# Substitutions in an antibody Fv against a Flavobacteriales response regulator

The starting design was an antibody Fv whose heavy chain (HC) and light chain (LC) lay across loops and helices of a DNA-binding response regulator from Flavobacteriales.

Target: MIHVVATDDHLMVLKGLEAMLNSCKDICFVSCCHNGEETLTKIPIINPDVLLLDINLPDISGIELCKILHKKYPKLHIIALTNFRESSFVKNMIKNGADGYLLKNVNREELELAIKQVYKGKQYLQKTIQKQLLNESIGVVTRKTFIPKLTRREGEVLNLIAEEHTTNEIAEKLFVSPKTIECHRMHLIQKLEVRNTAGLMRTALEKGLIK

Starting design: VH: EVQLVQSGPELKKPGASVKVSCKASGYDFSTGLLNWVRQAPGQGLEWMGWIIAAVDLTTYADDFKGRFVFSLDTSVSTAYLQISSLKAEDTAVYYCERIRYGSNWGQGTLVTVSS VL: DIQVTQSPSSLSASVGDRVTITCITSTDLVVNQNWYQQKPGKVPKLLISGASNLRPGVPSRFSGSGSGTDFTLTISSLQPEDVATYYCLQIGISTKTFGQGTKVEIK

In silico complex, binder last:
Amino acid sequence: MIHVVATDDHLMVLKGLEAMLNSCKDICFVSCCHNGEETLTKIPIINPDVLLLDINLPDISGIELCKILHKKYPKLHIIALTNFRESSFVKNMIKNGADGYLLKNVNREELELAIKQVYKGKQYLQKTIQKQLLNESIGVVTRKTFIPKLTRREGEVLNLIAEEHTTNEIAEKLFVSPKTIECHRMHLIQKLEVRNTAGLMRTALEKGLIK
Amino acid sequence: EVQLVQSGPELKKPGASVKVSCKASGYDFSTGLLNWVRQAPGQGLEWMGWIIAAVDLTTYADDFKGRFVFSLDTSVSTAYLQISSLKAEDTAVYYCERIRYGSNWGQGTLVTVSS
Amino acid sequence: DIQVTQSPSSLSASVGDRVTITCITSTDLVVNQNWYQQKPGKVPKLLISGASNLRPGVPSRFSGSGSGTDFTLTISSLQPEDVATYYCLQIGISTKTFGQGTKVEIK
């Protein structure tokens, strides 16, 4: 039986979560909190397994609250449940101790899955969040003649690949391990939305990222 | 029902210290989160920082790191703002404020620093 | 700390005019956003929380909008009792920053 608490300052959200989770056999919705002060007070008393935490709270940001709770209660699993979909919020919640990230439009089945996965010690990102992170990182919505923003090291690796250097040769030239070069190659493949090095070179030429 | 009652006005010379009090009632002060806000004469509001009683955590805005110290005495439900090495530019009204569903402000404490 | 630019710094309008006040933030990491009204000699009063949530007892002519870096307070039909200074409060991850304020007057 997984004990769940939720923090949100909107009563209808809390009532909706209670109704949703009361239909789950392995989950008990124990209590709700309406702000950060109440959460800080109730968590040590209730000692729940999972906290569903909104970022938009009236007294303290849910990101700062996540940081405080994660430091003080390392066994507590925290899932963001929020309307913020931007990658900066996702990254900041995970960095500050969240084990999962969900939007408030999540259905019961995915909410139940997220709670169970996080309880087992796994991370969970809602699929729409994963898609939004990908789209933002590659600029699909804002691209007209979009040129992907490469890190300095990614640009160096791309140019050396275009000069037909092997992974080992690039690693020697840049004073890093061959594994490091393969990581940059995979990031380049992902950023440019290609399948392999040949596609990487074709796309880099088309977008003017190399000579 | 939530009330924040601040100490009275202070007149100080440069280099002195001042301690502004903010007495809370109508809620459990030991779990409270309290903001401090400054307003110099004729100027806008400045968030100075906050103190979170439940976890004994203070956060100061960049411009208020150093001479400004927040503290609590939960036995008398009172928060304090202490300003050391007072400067003329510290002349302002200082507010304590608590946000929950609404916003509750103390009445403000005027601190005047002049020779 | 977050940098906030509130504009205009002052405005003068006729009763019934539509008034718009904007706040632009240096970062899109604004977790929450409030609007306050302060009348001369009074403590600030919260009008809008969460960028768009009108507080109980606040007239419906007040509205807030925006997300990311750009936030707006609108008074749809300015009334004499709306003469005040208005402040945005941009709430970041761990800190908060007020805008510089907008003084609203009646012509």

Numbering is sequential along each chain, and residues without an HC or LC label are the target's. HC Leu33, HC Trp50 and HC Ile99 covered the Pro58–Ile60 loop, while HC Arg98 formed a salt bridge with Glu37. The LC reached Ile55, Ser61 and the helix bearing Phe89. All structures and binding effects here were computed, not measured in a laboratory.

## 1. HC 50, LC 29 and LC 31

The first trial changed HC tryptophan 50 to alanine, LC leucine 29 to phenylalanine and LC valine 31 to tyrosine. The tryptophan had rested on Ile60, and both LC residues on Phe89. Predicted binding was greatly reduced, and no reliable pose emerged. Uncovering Ile60 or crowding Phe89 could have been responsible.

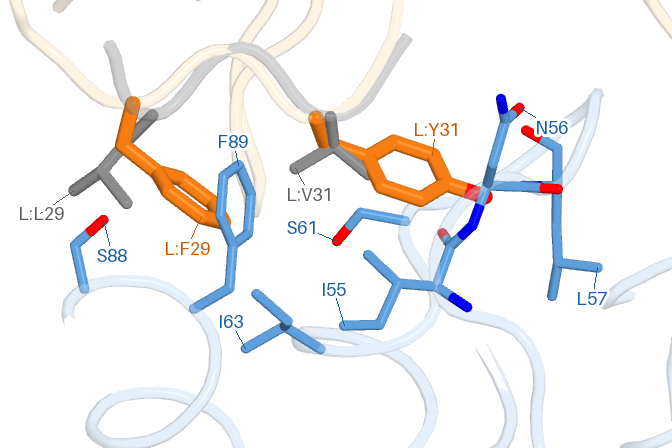
LC valine 31 to tyrosine and LC leucine 29 to phenylalanine are overlaid on the earlier pose, with old side chains gray, new ones orange and target residues, including Ile55 and Phe89, blue. Dashes in these pictures mark polar contacts in a single prediction; a bond that most other predictions lack is treated as absent in the text.

## 2. LC 31 and LC 94

This trial changed LC valine 31 to phenylalanine and LC serine 94 to leucine. The valine had nestled among Ile55, Ser61 and Phe89; the serine had grazed Glu64. The pair was predicted to diminish binding sharply. Again the Fv could not be placed with confidence, suggesting too little room for a ring at LC 31.

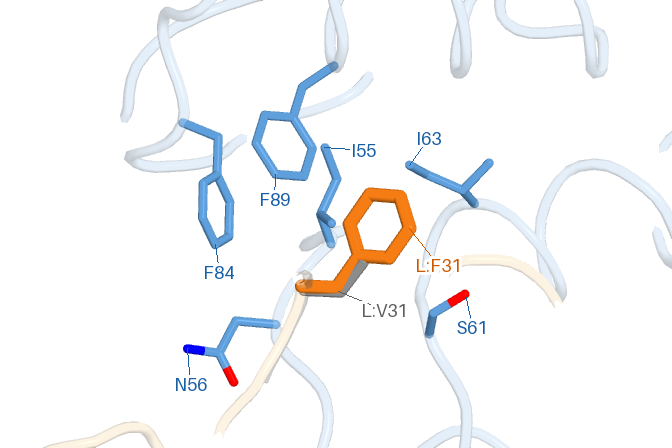
LC valine 31 to phenylalanine is overlaid on the earlier pose near Ile55, Ser61 and Phe89.

## 3. HC 31 and LC 91

The substitutions were HC threonine 31 to serine and LC isoleucine 91 to methionine. The threonine had touched Thr41, whereas the isoleucine had no stable partner. Predicted binding improved, making this the running best. The serine hydrogen-bonded to Thr41, and the flexible methionine reached Ile60 and Ser61. Either gain may have outweighed a lost hydrogen bond between LC Asn32 and Asn56.

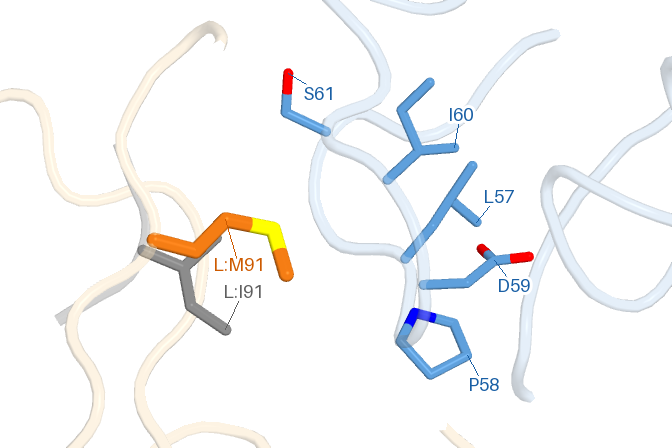
LC isoleucine 91 to methionine is shown beside Ile60 and Ser61.

## 4. LC 94 and LC 96

Next came LC serine 94 to tyrosine, near Glu64, and LC lysine 96 to phenylalanine, replacing a hydrogen-bond donor to the Asp59 backbone. Predicted binding was reduced. The Fv adopted a different pose, with the rings against Gln130 and Leu134, respectively, perhaps because the lysine no longer anchored it.

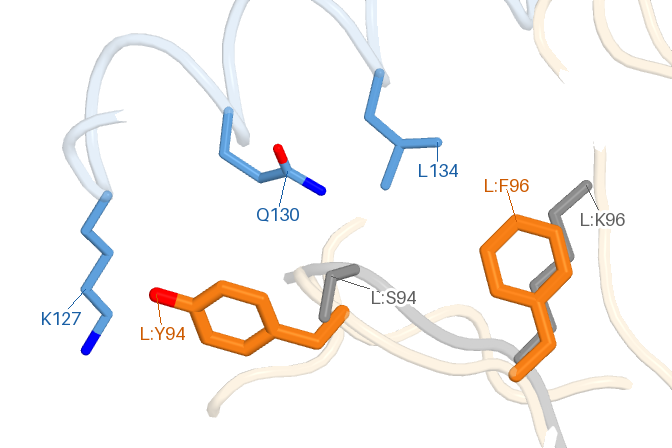
LC serine 94 to tyrosine and LC lysine 96 to phenylalanine appear near Gln130 and Leu134, with the old binder overlaid on the new pose.

## 5. HC 27 and HC 99

HC tyrosine 27 to asparagine accompanied HC isoleucine 99 to valine. Only the isoleucine had made steady contact, with Pro58 and Asp59. The pair was predicted to boost binding and was carried forward. Valine kept both partners and asparagine found none, so the contacts did not explain the gain.

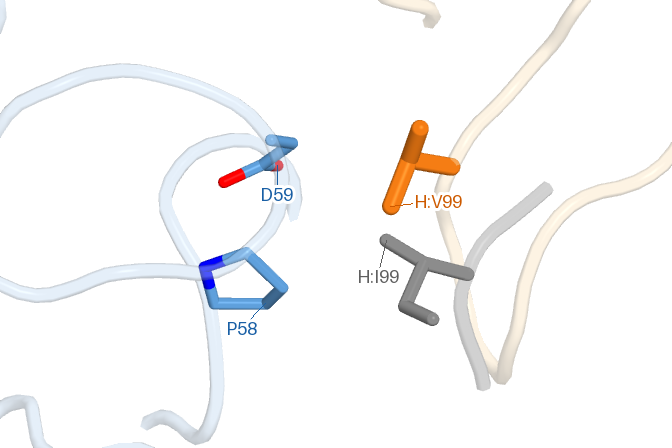
HC isoleucine 99 to valine is shown with Pro58 and Asp59.

## 6. HC 55, LC 28 and LC 91

This trial combined HC valine 55 to methionine, LC aspartate 28 to leucine and LC methionine 91 to lysine. The valine had contacted Ile68, the aspartate had brushed Ser88 and Phe89, and the methionine had covered Ile60 and Ser61. Predicted binding was much reduced. HC Met55 added Leu40 and Lys72, while LC Lys91 traded its packing for a hydrogen bond to the Pro58 backbone. Burying that charge may have been costly.

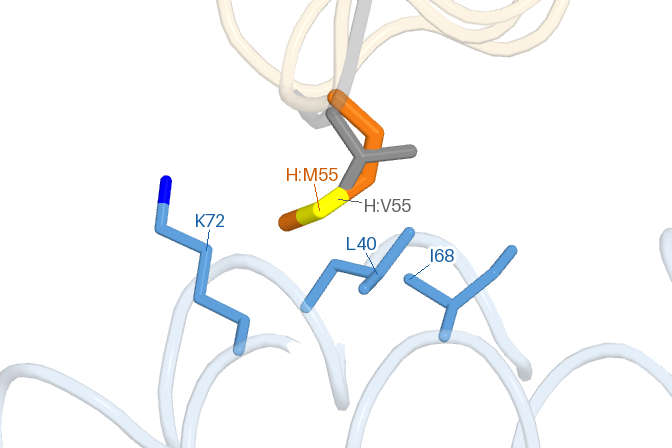
HC valine 55 to methionine appears near Leu40, Ile68 and Lys72, with the old binder overlaid on the new pose.

## 7. LC 30 and LC 32

LC valine 30 to phenylalanine was paired with LC asparagine 32 to tyrosine. The valine had skimmed Phe84 and Phe89; the asparagine had hydrogen-bonded to the Leu57 backbone. Together they were predicted to diminish binding. The tyrosine bonded to Asp9 and lay along Asn56–Pro58, but its bulk may have driven the accompanying shift, which separated LC Leu29 from Ser88.

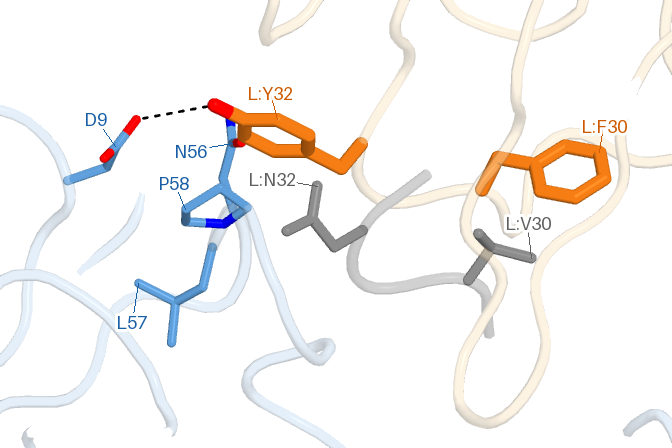
LC asparagine 32 to tyrosine and LC valine 30 to phenylalanine are shown with Asp9 and Asn56–Pro58.

## 8. HC 100, LC 53 and LC 91

The substitutions were HC arginine 100 to tyrosine, LC asparagine 53 to serine and LC methionine 91 to tyrosine. The originals had, respectively, made a backbone hydrogen bond with Asn35, grazed His10, and covered Ile60 and Ser61. Predicted binding was strongly reduced. LC Tyr91 engaged Leu57–Ser61, yet the Fv moved, pulling LC Leu29 off Phe89 and LC Val31 off Ile55. The ring may have acted as a wedge.

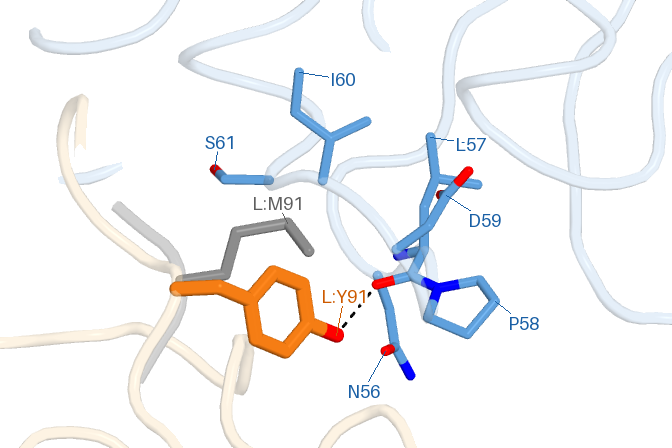
LC methionine 91 to tyrosine is shown along Asn56–Ser61.

## 9. HC 32, LC 92 and LC 94

This trial changed HC glycine 32 to leucine, LC glycine 92 to phenylalanine and LC serine 94 to asparagine, at sites lightly touching Glu37, Ser61 and Glu64, respectively. Predicted binding improved, giving a new running best. LC Asn94 settled against Glu64, while the other two stayed peripheral. HC Ser31 lost its hydrogen bond, but HC Arg100 gained a salt bridge to Glu37 and contact with Glu38, so the benefit may have been partly indirect.

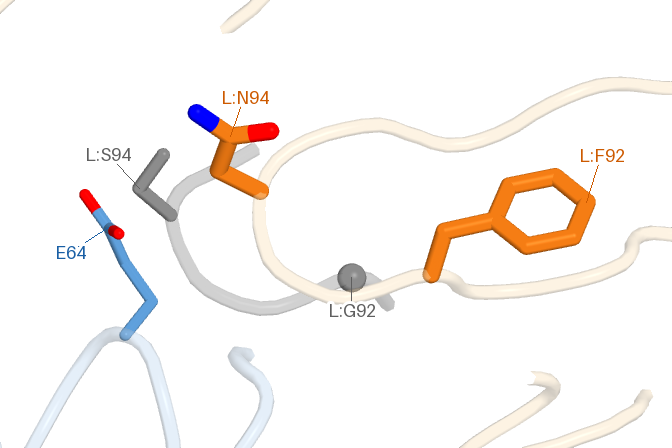
LC serine 94 to asparagine and LC glycine 92 to phenylalanine are shown with Glu64.

## 10. HC 100 and LC 91

HC arginine 100 to tyrosine accompanied LC methionine 91 to isoleucine. The arginine had engaged Glu37 and Glu38, and the methionine Asp59 and Ile60. The combination was predicted to diminish binding. In a shifted pose, tyrosine touched Glu37 without pairing with its charge, and isoleucine made no lasting contact. Both losses plausibly mattered.

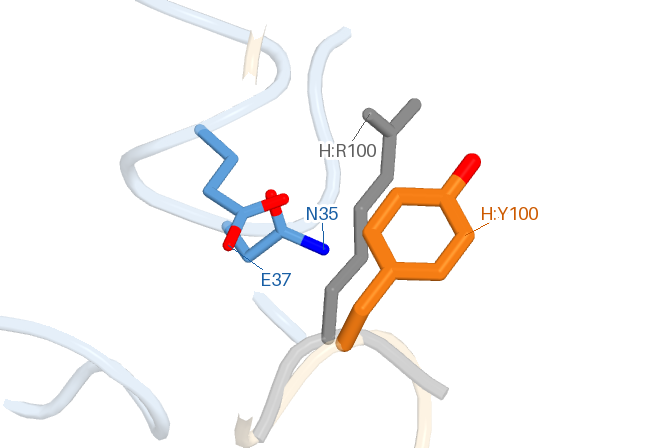
HC arginine 100 to tyrosine appears near Asn35 and Glu37, with the old binder overlaid on the new pose.

## 11. HC 32, HC 52 and LC 93

Next came HC leucine 32 to isoleucine, HC isoleucine 52 to aspartate and LC isoleucine 93 to glutamate. The first site had grazed Glu37 and the second Leu40, Ile60 and Ile68; the third had pressed against Ile63 and Asn92. Predicted binding was greatly reduced. The glutamate hydrogen-bonded to Asn92, but the pose shifted and HC Arg100 lost its salt bridge. The carboxylates probably suited their hydrophobic neighbours poorly.

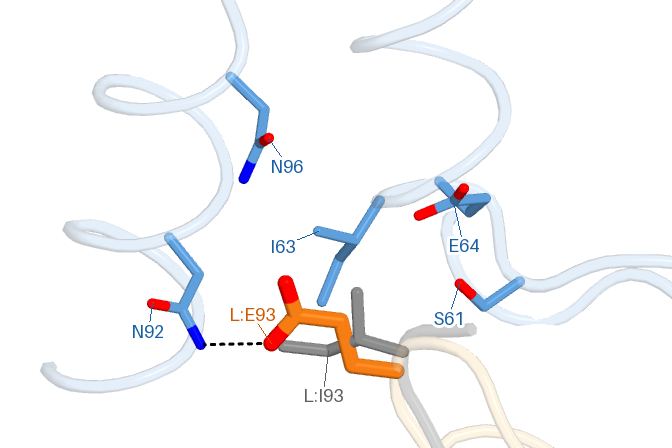
LC isoleucine 93 to glutamate is shown with Ser61, Ile63, Glu64 and Asn92.

## 12. HC 101, LC 29 and LC 92

This trial combined HC tyrosine 101 to aspartate, LC leucine 29 to aspartate and LC phenylalanine 92 to glycine. Only the leucine had made firm contact, with Ser88 and Phe89. Predicted binding was reduced. LC Asp29 merely brushed Phe89, making lost hydrophobic packing a likely contributor.

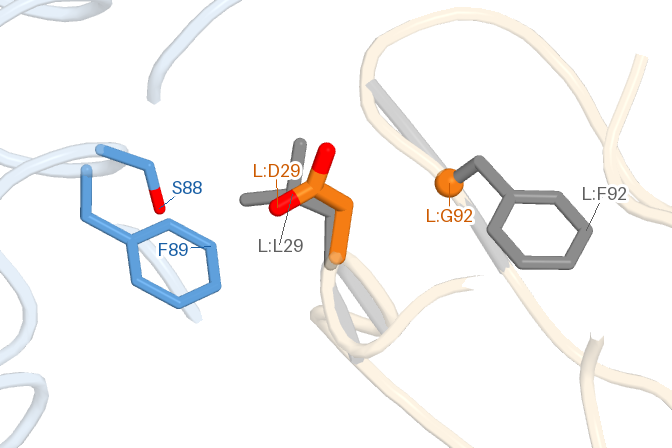
LC leucine 29 to aspartate and LC phenylalanine 92 to glycine appear with Ser88 and Phe89, with the old binder overlaid on the new pose.

## 13. LC 29 and LC 93

LC leucine 29 to serine and LC isoleucine 93 to glutamate replaced the side chains against Ser88 and Phe89, and against Ile63 and Asn92, respectively. They were predicted to diminish binding severely. Serine scarcely reached Phe89, and glutamate, though bonded to Asn92, lay near Glu64. Lost packing and charge repulsion may have caused the shift that also loosened the HC contacts with Glu37.

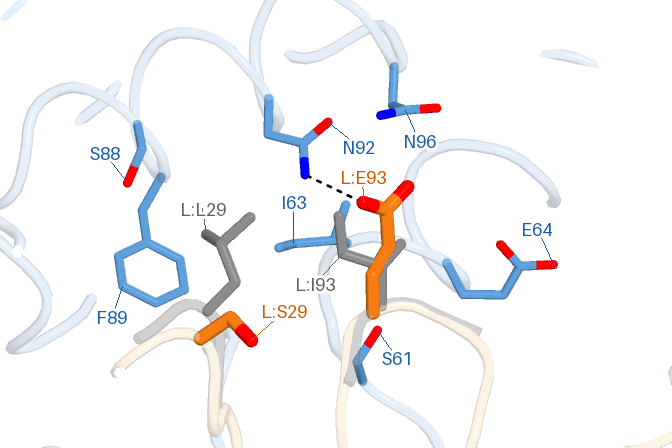
LC isoleucine 93 to glutamate and LC leucine 29 to serine are shown with Glu64, Phe89 and Asn92.

## 14. HC 31 and HC 99

HC serine 31 to threonine and HC valine 99 to isoleucine restored two starting residues. The serine had skimmed Glu37 and Thr41; the valine had rested on Pro58 and Asp59. Predicted binding was reduced. Threonine met Thr41 and isoleucine kept both partners, leaving no evident cause in the contacts.

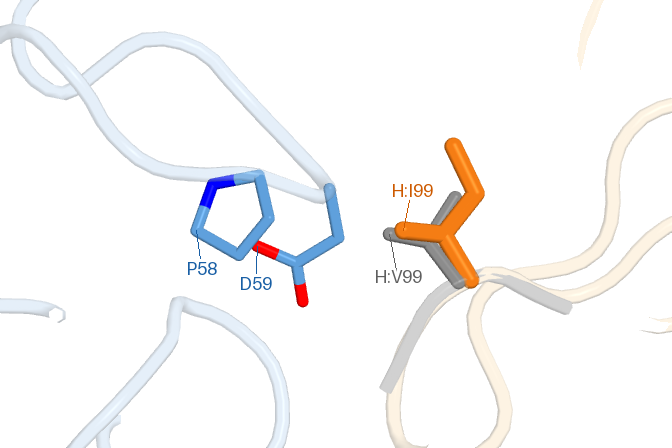
HC valine 99 to isoleucine is shown with Pro58 and Asp59.

## 15. HC 55, HC 57 and LC 92

The substitutions were HC valine 55 to glycine, HC leucine 57 to proline and LC phenylalanine 92 to tyrosine. Both HC residues had leaned on Ile68, while the phenylalanine had grazed Ser61. The set was predicted to diminish binding. Proline retained Ile68 but glycine lost it, and either could have altered the loop's flexibility.

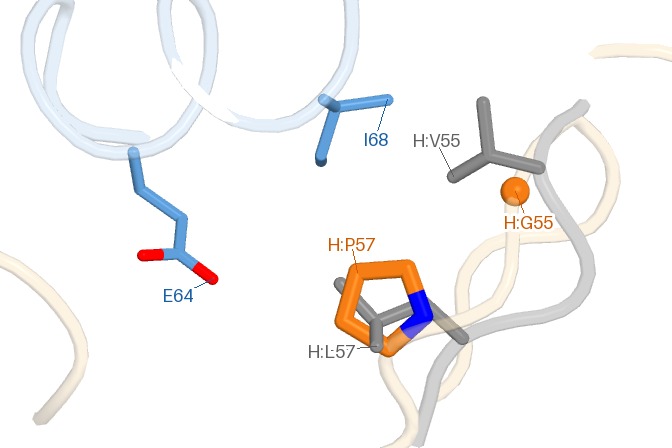
HC leucine 57 to proline and HC valine 55 to glycine appear near Glu64 and Ile68, with the old binder overlaid on the new pose.

## 16. HC 31 and HC 33

HC serine 31 to threonine, near Thr41, accompanied HC leucine 33 to phenylalanine. The leucine had contacted Glu37, Asp59 and Ile60, with a backbone hydrogen bond to Glu37. Predicted binding was reduced. The ring kept those neighbours but lost the bond as the pose shifted, suggesting crowding, although the threonine may also have contributed.

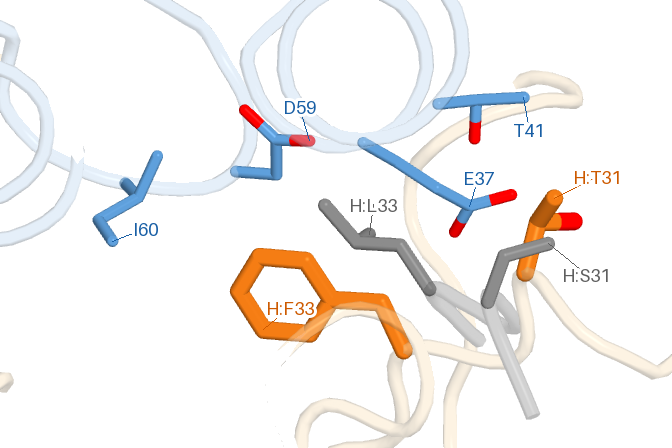
HC leucine 33 to phenylalanine and HC serine 31 to threonine are shown with Glu37, Thr41, Asp59 and Ile60.

## 17. HC 32 and LC 28

HC leucine 32 to glycine and LC aspartate 28 to glycine trimmed residues that had lightly touched Glu37 and Phe89, respectively. Predicted binding was essentially unchanged, and the running best was retained. HC Ser31 regained its bond to Thr41, while HC Arg100 left Glu38. Both removed side chains appeared dispensable.

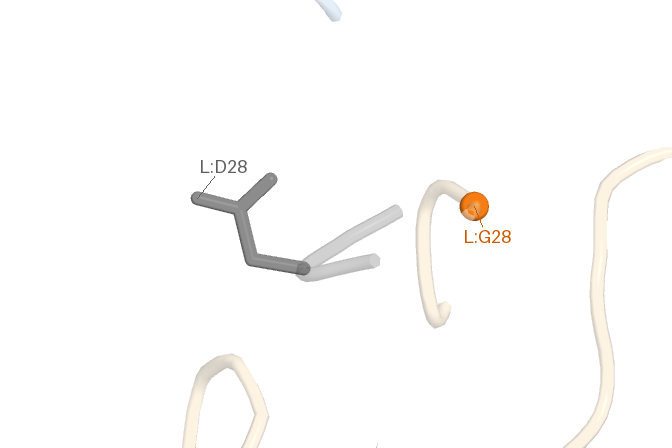
LC aspartate 28 to glycine is shown with the old binder overlaid on the new pose.

## The best design and what the predictions favored

The overall best came from trial 9: VH: EVQLVQSGPELKKPGASVKVSCKASGNDFSSLLLNWVRQAPGQGLEWMGWIIAAVDLTTYADDFKGRFVFSLDTSVSTAYLQISSLKAEDTAVYYCERVRYGSNWGQGTLVTVSS VL: DIQVTQSPSSLSASVGDRVTITCITSTDLVVNQNWYQQKPGKVPKLLISGASNLRPGVPSRFSGSGSGTDFTLTISSLQPEDVATYYCLQMFINTKTFGQGTKVEIK

It carried HC Asn27, HC Ser31, HC Leu32, HC Val99, LC Met91, LC Phe92 and LC Asn94. Its interface was confidently modelled, and predicted binding was greatly improved over the start.

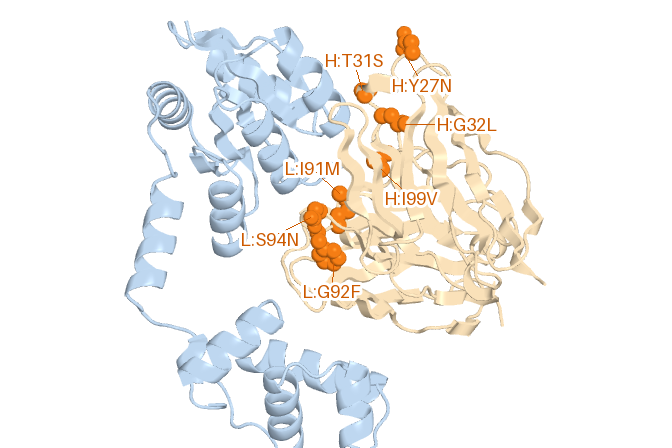
The final complex shows the target in pale blue and the binder in pale orange, with side chains that differ from the start as orange spheres.

Because substitutions always came in groups, individual preferences remained inferences. The predictions favored positive charge facing Glu37, supplied by HC Arg98 and HC Arg100. Over Pro58–Ile60 they favored hydrophobic cover from HC Leu33, HC Trp50, HC Val99 and the flexible LC Met91, with LC Asn32 and LC Lys96 hydrogen-bonding to the target's backbone. Moderate aliphatic side chains suited the flanks: LC Leu29 and LC Val31 at Phe89, LC Ile93 at Ile63, and HC Val55 and HC Leu57 at Ile68.

The predictions disfavored designs with aromatic rings at HC 33, HC 100, LC 31, LC 32, LC 91 or LC 96, small polar residues at LC 29, lysine at LC 91, or glutamate at LC 93 beside Glu64. They generally favored preserving the pose over adding contacts that displaced it.